Student: An aspartate heads a largely hydrophobic loop on our target, a putative pre-16S rRNA nuclease. What does a nanobody need there?

Target sequence: MSRILAIDYGKKRTGVAVTDVLQIIANGLTTVPTHQLLDFILKYVEKEPVERIIVGHPKQMNNQESENMRNIVPFVNQLRKKIPDIPVEFVDERFTSVLAHQAMLDGGLKKKDRQNKALVDEISATIILQSYLESKKYI

Starting nanobody: QLQLVESGGGLVQAGGSLRLSCTASGSAFAMGWFRQGPGKEREFVASINRNGSIIYYVDSVKGRFTISRDNAKNTLYLQMNSLKSEDTAVYYCAAANLVNGRVTEHWGKGTRVTVSS

Predicted complex (target, then binder):
Amino acid sequence: MSRILAIDYGKKRTGVAVTDVLQIIANGLTTVPTHQLLDFILKYVEKEPVERIIVGHPKQMNNQESENMRNIVPFVNQLRKKIPDIPVEFVDERFTSVLAHQAMLDGGLKKKDRQNKALVDEISATIILQSYLESKKYI
Amino acid sequence: QLQLVESGGGLVQAGGSLRLSCTASGSAFAMGWFRQGPGKEREFVASINRNGSIIYYVDSVKGRFTISRDNAKNTLYLQMNSLKSEDTAVYYCAAANLVNGRVTEHWGKGTRVTVSS
């Protein structure tokens, strides 16, 4: 057991979050252009111990999520080929972007900050990761 | 920097018990134990959050090891019962904090546990 890395995969940008080595603290790491995501992950796992990668799985809420799923599957297949020793797992992220938006509103973020798509993506990845950690606590 | 000092390692017969301690120079959000056996990579053993509401164990130690902490003393414990030869390792204390929005991680120097059969 080591770090868990979570991604909120987007067509253009992907938010990334990671745990501490004790898997207690979920924290935002960065947002990267999606075309650079594979290289980012490969470099990260060379330097840091990662036990598992979590990919948000949009349930069918609208057509946009279905199109995003078409892009995620080839990416995950490529990732599994490059780092076969690290499991890649989909997790339910329904309402994750809504929850991230609500958290920014509740936290008093200004309109300019709420329109910062990189910050929103990072928060969404953190929520995915925190949800996953909470689900482990009851198993 | 947060400093971690382990103690309580030693030689013990299989089936025996040992208690490890780790004293931190300050408070930590998360604390835990890792171990590295001969010729093996370091592996997670157990972790605990500040109030003990979240505790994780690696499967191989569940039911035999108990993690706890005393926040007034900034001290982490690992009670190891029913010890097996595969538990032989250097045991490392680890801690994690959140400082200025960043996770910080800290490691002790380790204490050796040898389980003889």
């Amino acid at each position: 057991m080591s770090r868990i890395l979570a991604i909120d995969y987007g067509k253009k940008r992907t938010g990334v979050a990671v745990t501490d080595v004790l898997q207690i603290i979920a924290n935002g790491l960065t947002t990267v252009p999606t075309h650079q995501l594979l290289d980012f992950i490969l470099k990260y796992v060379e330097k840091e111990p990662v036990e598992r990668i979590i990919v948000g799985h949009p349930k069918q809420m609208n057509n946009q999520e279905s199109e995003n799923m078409r892009n995620i599957v080839p990416f995950v297949n490529q990732l599994r080929k490059k780092i076969p020793d690290i499991p890649v797992e989909f997790v339910d992220e329904r309402f994750t972007s809504v929850l991230a938006h609500q958290a920014m509103l509740d936290g008093g973020l200004k309109k300019k900050d709420r329109q910062n798509k990189a910050l929103v993506d990072e928060i969404s990845a953190t929520i995915i990761l925190q949800s996953y950690l909470e689900s482990k606590k009851y198993i | 920097q947060l400093q971690l000092v382990e103690s309580g390692g030693g030689l013990v017969q299989a089936g025996g018990s040992l208690r490890l301690s780790c004293t931190a120079s300050g408070s930590a959000f998360a604390m835990g134990w890792f171990r590295q056996g001969p010729g093996k990579e370091r592996e997670f053993v157990a972790s605990i959050n500040r109030n003990g509401s979240i505790i994780y164990y690696v499967d191989s130690v569940k039911g035999r090891f108990t993690i706890s902490r005393d926040n007034a003393k900034n001290t982490l414990y690992l009670q190891m019962n029913s010890l097996k030869s595969e538990d032989t390792a250097v045991y490392y204390c680890a801690a994690a904090n959140l400082v200025n929005g960043r996770v910080t991680e800290h490691w002790g120097k380790g204490t050796r546990v040898t389980v003889s059969s």

Tutor: Structures and outcomes here are computed, not measured, with each substitution judged by how its predicted interface scores. Numbering runs sequentially along each chain, without an antibody scheme. The nanobody covers that loop, target D20 to I25, and reaches M1, R3 and N27.

Student: The first step pairs I54→D with Y56→H around the nanobody's CDR2. Both original residues touch target I24, and Y56 also meets M1 and Q23. What happens?

Tutor: Computed binding goes down sharply, and no reliable pose emerges. More polar side chains probably cover I24 poorly, though neither substitution can be blamed alone.

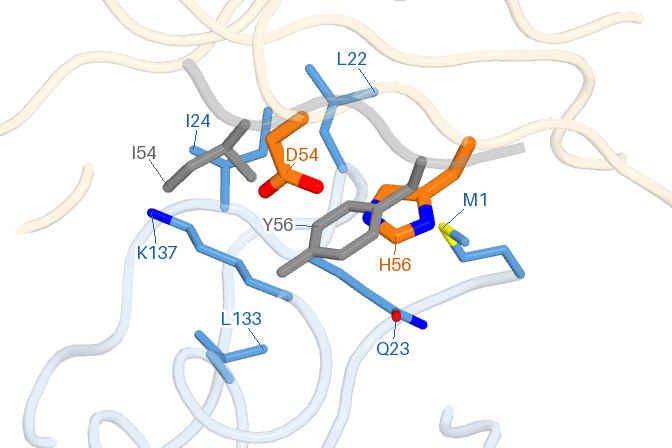
Nanobody I54→D and Y56→H near target M1, Q23 and I24, with old side chains gray, new ones orange and target residues blue. In every panel, a dashed line is a polar contact in that particular model; a bond that most other predictions lack is treated as absent in the text.

Student: And L98→Y in CDR3, where leucine only grazes target I25 and N27?

Tutor: It is predicted to be very damaging relative to the start. The nanobody's placement becomes uncertain, perhaps because the ring needs too much room.

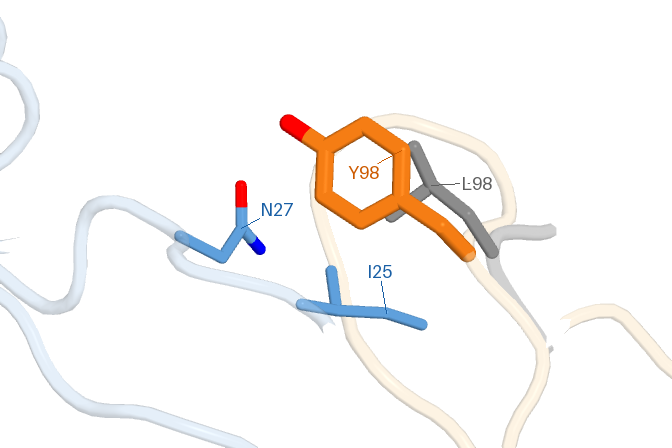
L98→Y overlaid on the earlier pose, beside target I25 and N27.

Student: Its neighbour hardly reaches target I25. What about N97→V?

Tutor: That is far inferior to the start by the score, with no dependable pose. So slight a contact doesn't explain the result.

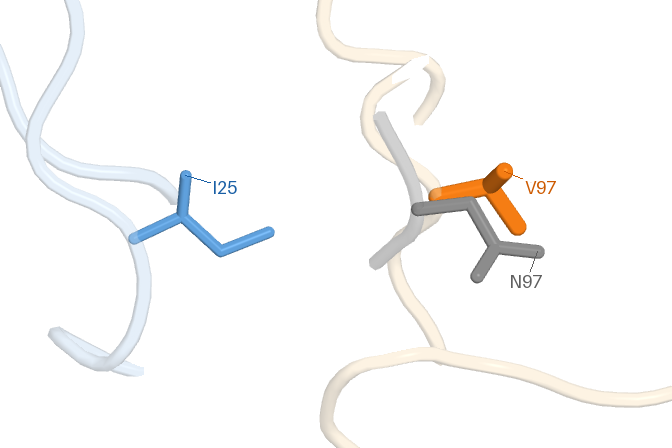
N97→V overlaid on the earlier pose, beside target I25.

Student: V103→I alters a CDR3 valine resting against target D20, I25 and N27. How does it fare?

Tutor: Computed binding goes up greatly, and this becomes the parent sequence, on which further substitutions are made. Isoleucine keeps those contacts and adds target T19, while nanobody L98 settles against target N27. The extra carbon probably fills spare space where strand meets loop.

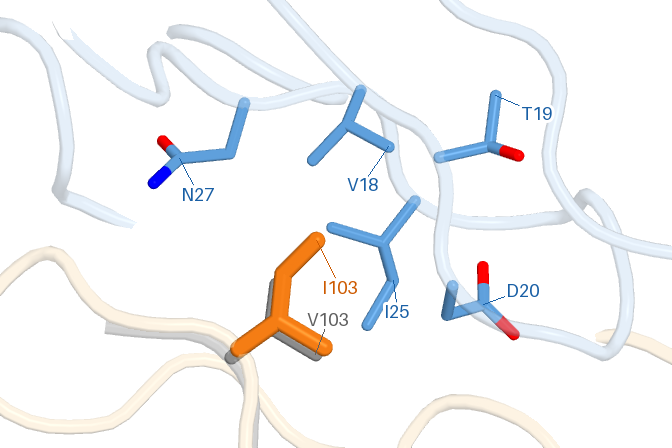
V103→I among target T19, D20, I25 and N27, with the old nanobody overlaid on the new pose.

Student: Next come F29→N in CDR1 and L98→V. The phenylalanine lies against target I25, the leucine against N27.

Tutor: The pair is predicted to be advantageous, and both join the parent sequence. Nanobody N29 still meets target I25, and V98 touches both I25 and N27. The compact valine may fit better, but the credit is shared.

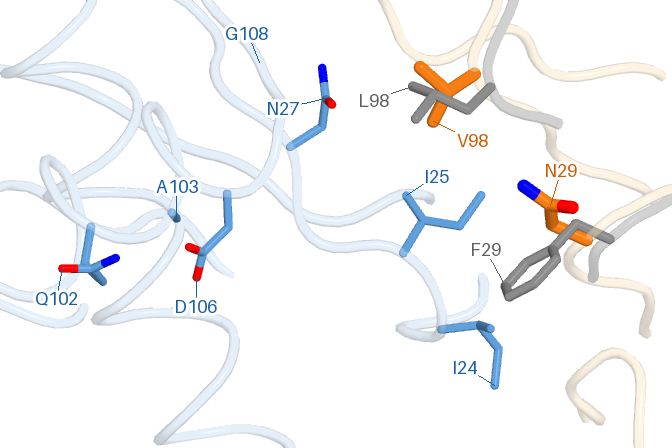
F29→N and L98→V near target I24, I25 and N27.

Student: What of A96→L, where the CDR3 alanine sits against target D20?

Tutor: It is predicted to destabilize the complex severely. No convincing pose remains, which suggests there is little room beside the aspartate.

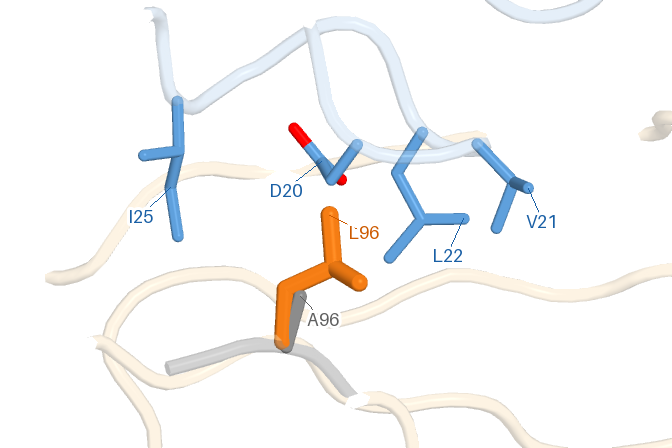
A96→L overlaid on the earlier pose, near target D20, V21 and L22.

Student: And A30→Y in CDR1? That alanine now touches target I24 and I25.

Tutor: Computed binding falls far below that of the parent sequence, and the arrangement is unresolved. Tyrosine probably crowds the two isoleucines.

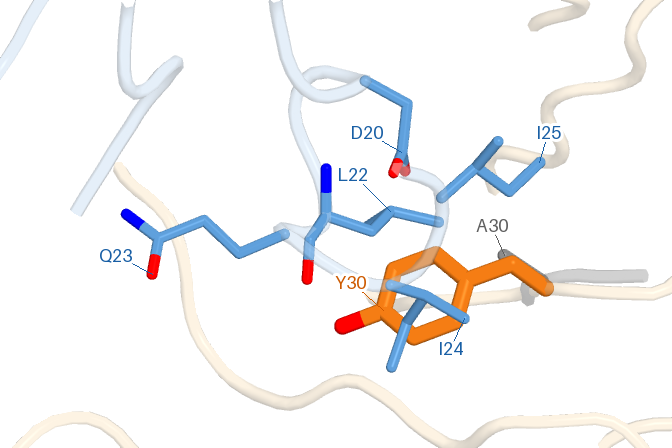
A30→Y overlaid on the earlier pose, near target I24 and I25.

Student: The next step combines N49→W and Y56→N. In CDR2, N49 touches target I24, while Y56 spans M1, Q23 and I24.

Tutor: Together they are predicted to be very harmful. W49 reaches target I24 and I25, but N56 only skims the surface. Nanobody S47 gains target I24, whereas N29 loses I25 and V98 loses N27. Removing the tyrosine ring, or shifting the nanobody with a bulky tryptophan, could be responsible.

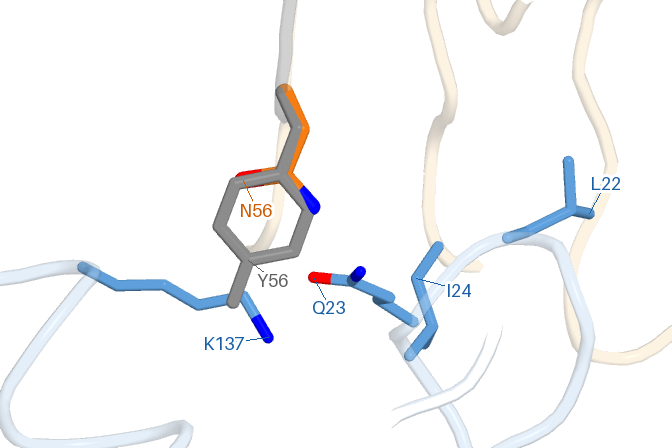
Y56→N near target Q23, I24 and K137, with the old nanobody overlaid on the new pose.

Student: How about A96→H with R102→H in CDR3? The alanine meets target D20, and the arginine just brushes N27.

Tutor: The variant is greatly inferior by the score and cannot be placed reliably. Crowding at position 96 would agree with the leucine result, although R102→H may contribute.

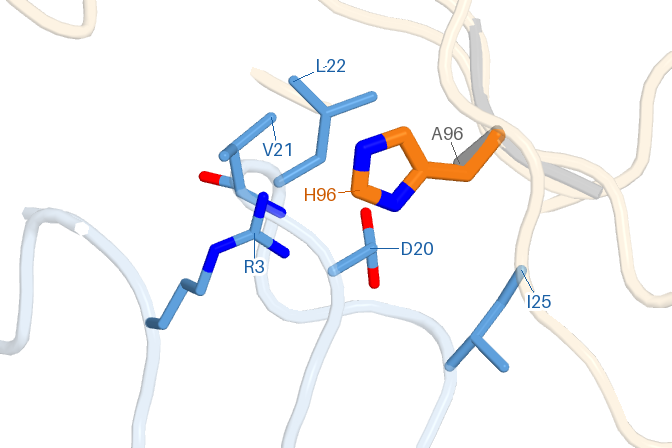
A96→H overlaid on the earlier pose, near target R3, D20 and V21.

Student: Then N49→F with G101→S? The asparagine contacts target I24, and the CDR3 glycine's backbone hydrogen-bonds to target N27.

Tutor: Computed binding drops steeply. Both contacts survive, but nanobody N29, I54 and V98 lose target I25, I24 and N27, respectively. Either an aromatic at 49 or a less flexible backbone at 101 might disturb the fit.

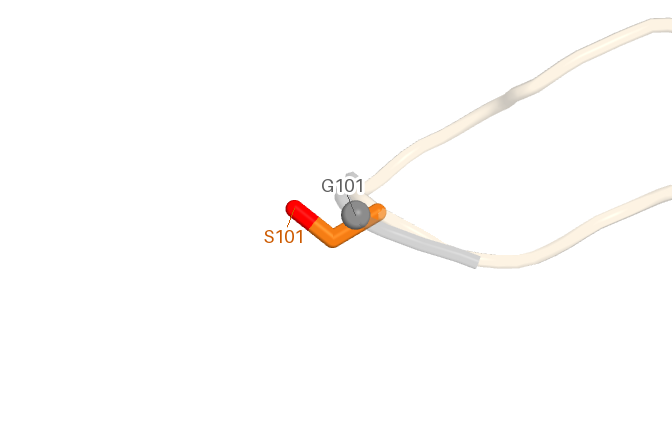
G101→S, with no target residue close enough to be drawn.

Student: A94→S lies at the base of CDR3, where alanine scarcely meets target L22. What follows?

Tutor: It is predicted to be harmless but no real gain, so the parent sequence stays. Serine rests against target L22 while nanobody V98 loses target N27, changes that may offset each other.

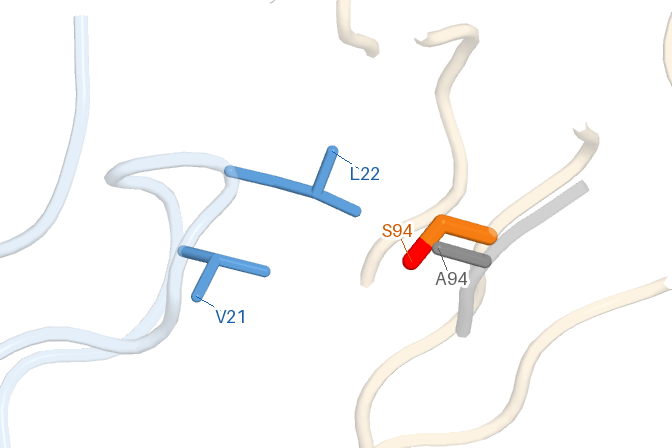
A94→S beside target V21 and L22.

Student: And N97→I, at the asparagine on the fringe of target I25?

Tutor: Computed binding is about unchanged, and the substitution isn't kept. Isoleucine is equally peripheral, while nanobody I54 gains target K137 and V98 loses N27. The contacts don't explain the contrast with valine, though the parent sequence now differs.

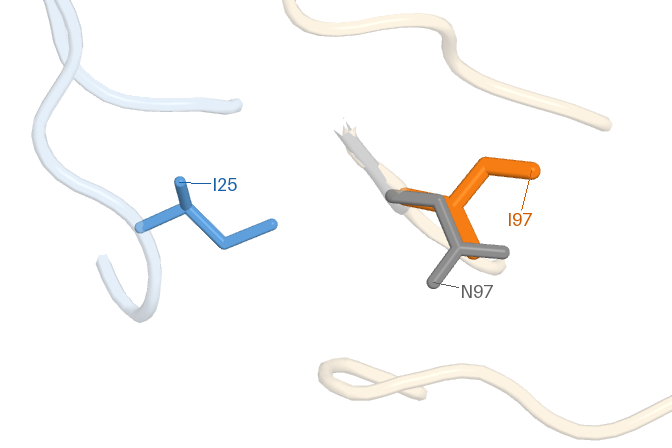
N97→I beside target I25.

Student: What about N97→D there, together with E105→Y? The CDR3 glutamate forms a salt bridge with target R3, hydrogen-bonds to the V21 backbone, and lies against V21 and the similarly charged D20.

Tutor: This step is predicted to be highly damaging, leaving no trustworthy pose. Losing the salt bridge may outweigh any relief of repulsion, but the new aspartate could also matter.

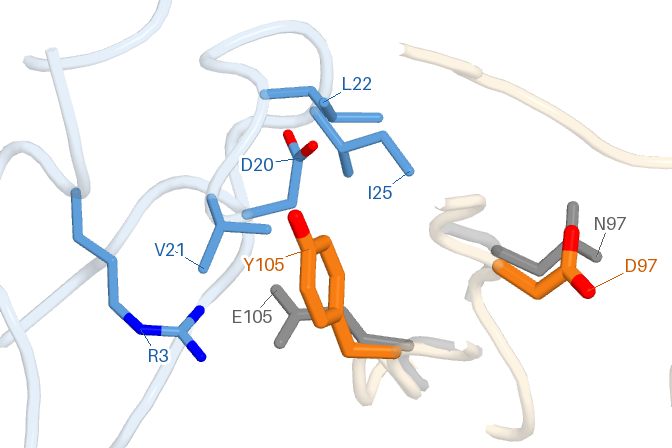
N97→D and E105→Y overlaid on the earlier pose, near target R3, D20, V21 and I25.

Student: A95→L and N97→Y enlarge two CDR3 residues that lightly brush target L22 and I25, respectively. The result?

Tutor: They are predicted to be tolerated, roughly matching the parent sequence, which stands. Both contacts remain faint, so the added bulk may point away from the target. Nanobody A30 gains target L22, and V98 loses N27.

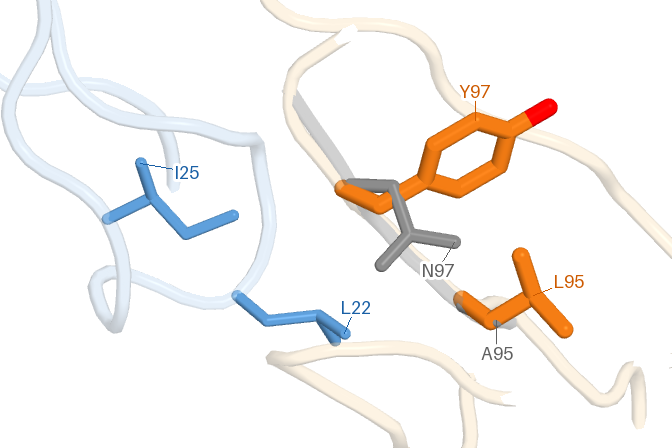
A95→L and N97→Y beside target L22 and I25.

Student: And I54→W with E105→F? The isoleucine leans on target I24, and the glutamate meets R3, D20 and V21.

Tutor: They are predicted to destabilize the complex greatly, and the pose is uncertain. Phenylalanine cannot make the salt bridge, and tryptophan may crowd target I24, but their effects can't be separated.

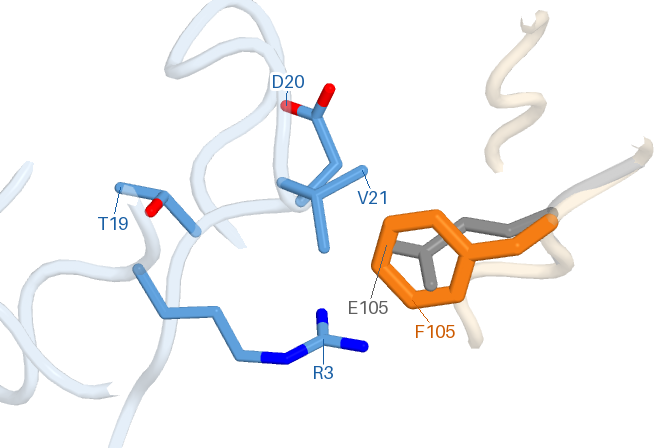
E105→F overlaid on the earlier pose, near target R3, D20 and V21.

Student: Which design ranks highest overall?

Tutor: The one carrying F29→N, L98→V and V103→I. It is far superior to the start by the score, with a moderately confident predicted interface.

Its sequence: QLQLVESGGGLVQAGGSLRLSCTASGSANAMGWFRQGPGKEREFVASINRNGSIIYYVDSVKGRFTISRDNAKNTLYLQMNSLKSEDTAVYYCAAANVVNGRITEHWGKGTRVTVSS

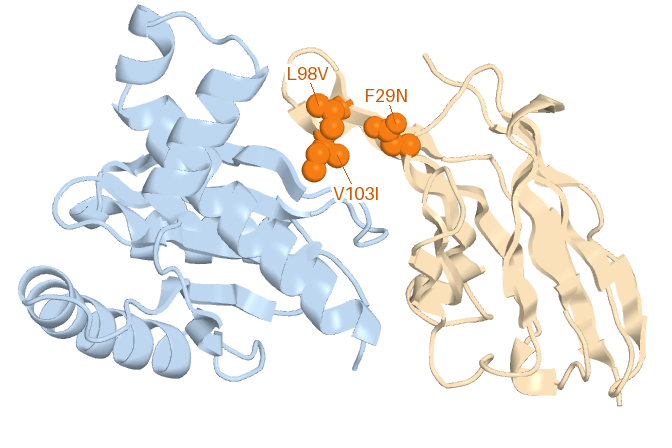
The final complex, with the target pale blue, the nanobody pale orange and side chains that differ from the start as orange spheres.

Student: So what does this target want from a binder?

Tutor: The predictions favor a close fit around its loop. The clearest preference is isoleucine at nanobody 103, against target V18, T19, D20, I25 and N27, while nanobody N29 and V98 are favored as a pair. Nanobody F34, F44, S47 and W107 cover target V21 and L22, though no step varies them.

They also favor keeping alanine at nanobody 30 and 96. Paired substitutions suggest retaining N49, I54 and aromatic Y56 around target I24, glycine at 101 by target N27, and acidic E105 opposite target R3. Positions 94, 95 and 97 allow some changes, although 97 is inconsistent. Avoid bulk at 30 and 96, tyrosine at 98, and probably aromatics at 49 and 105.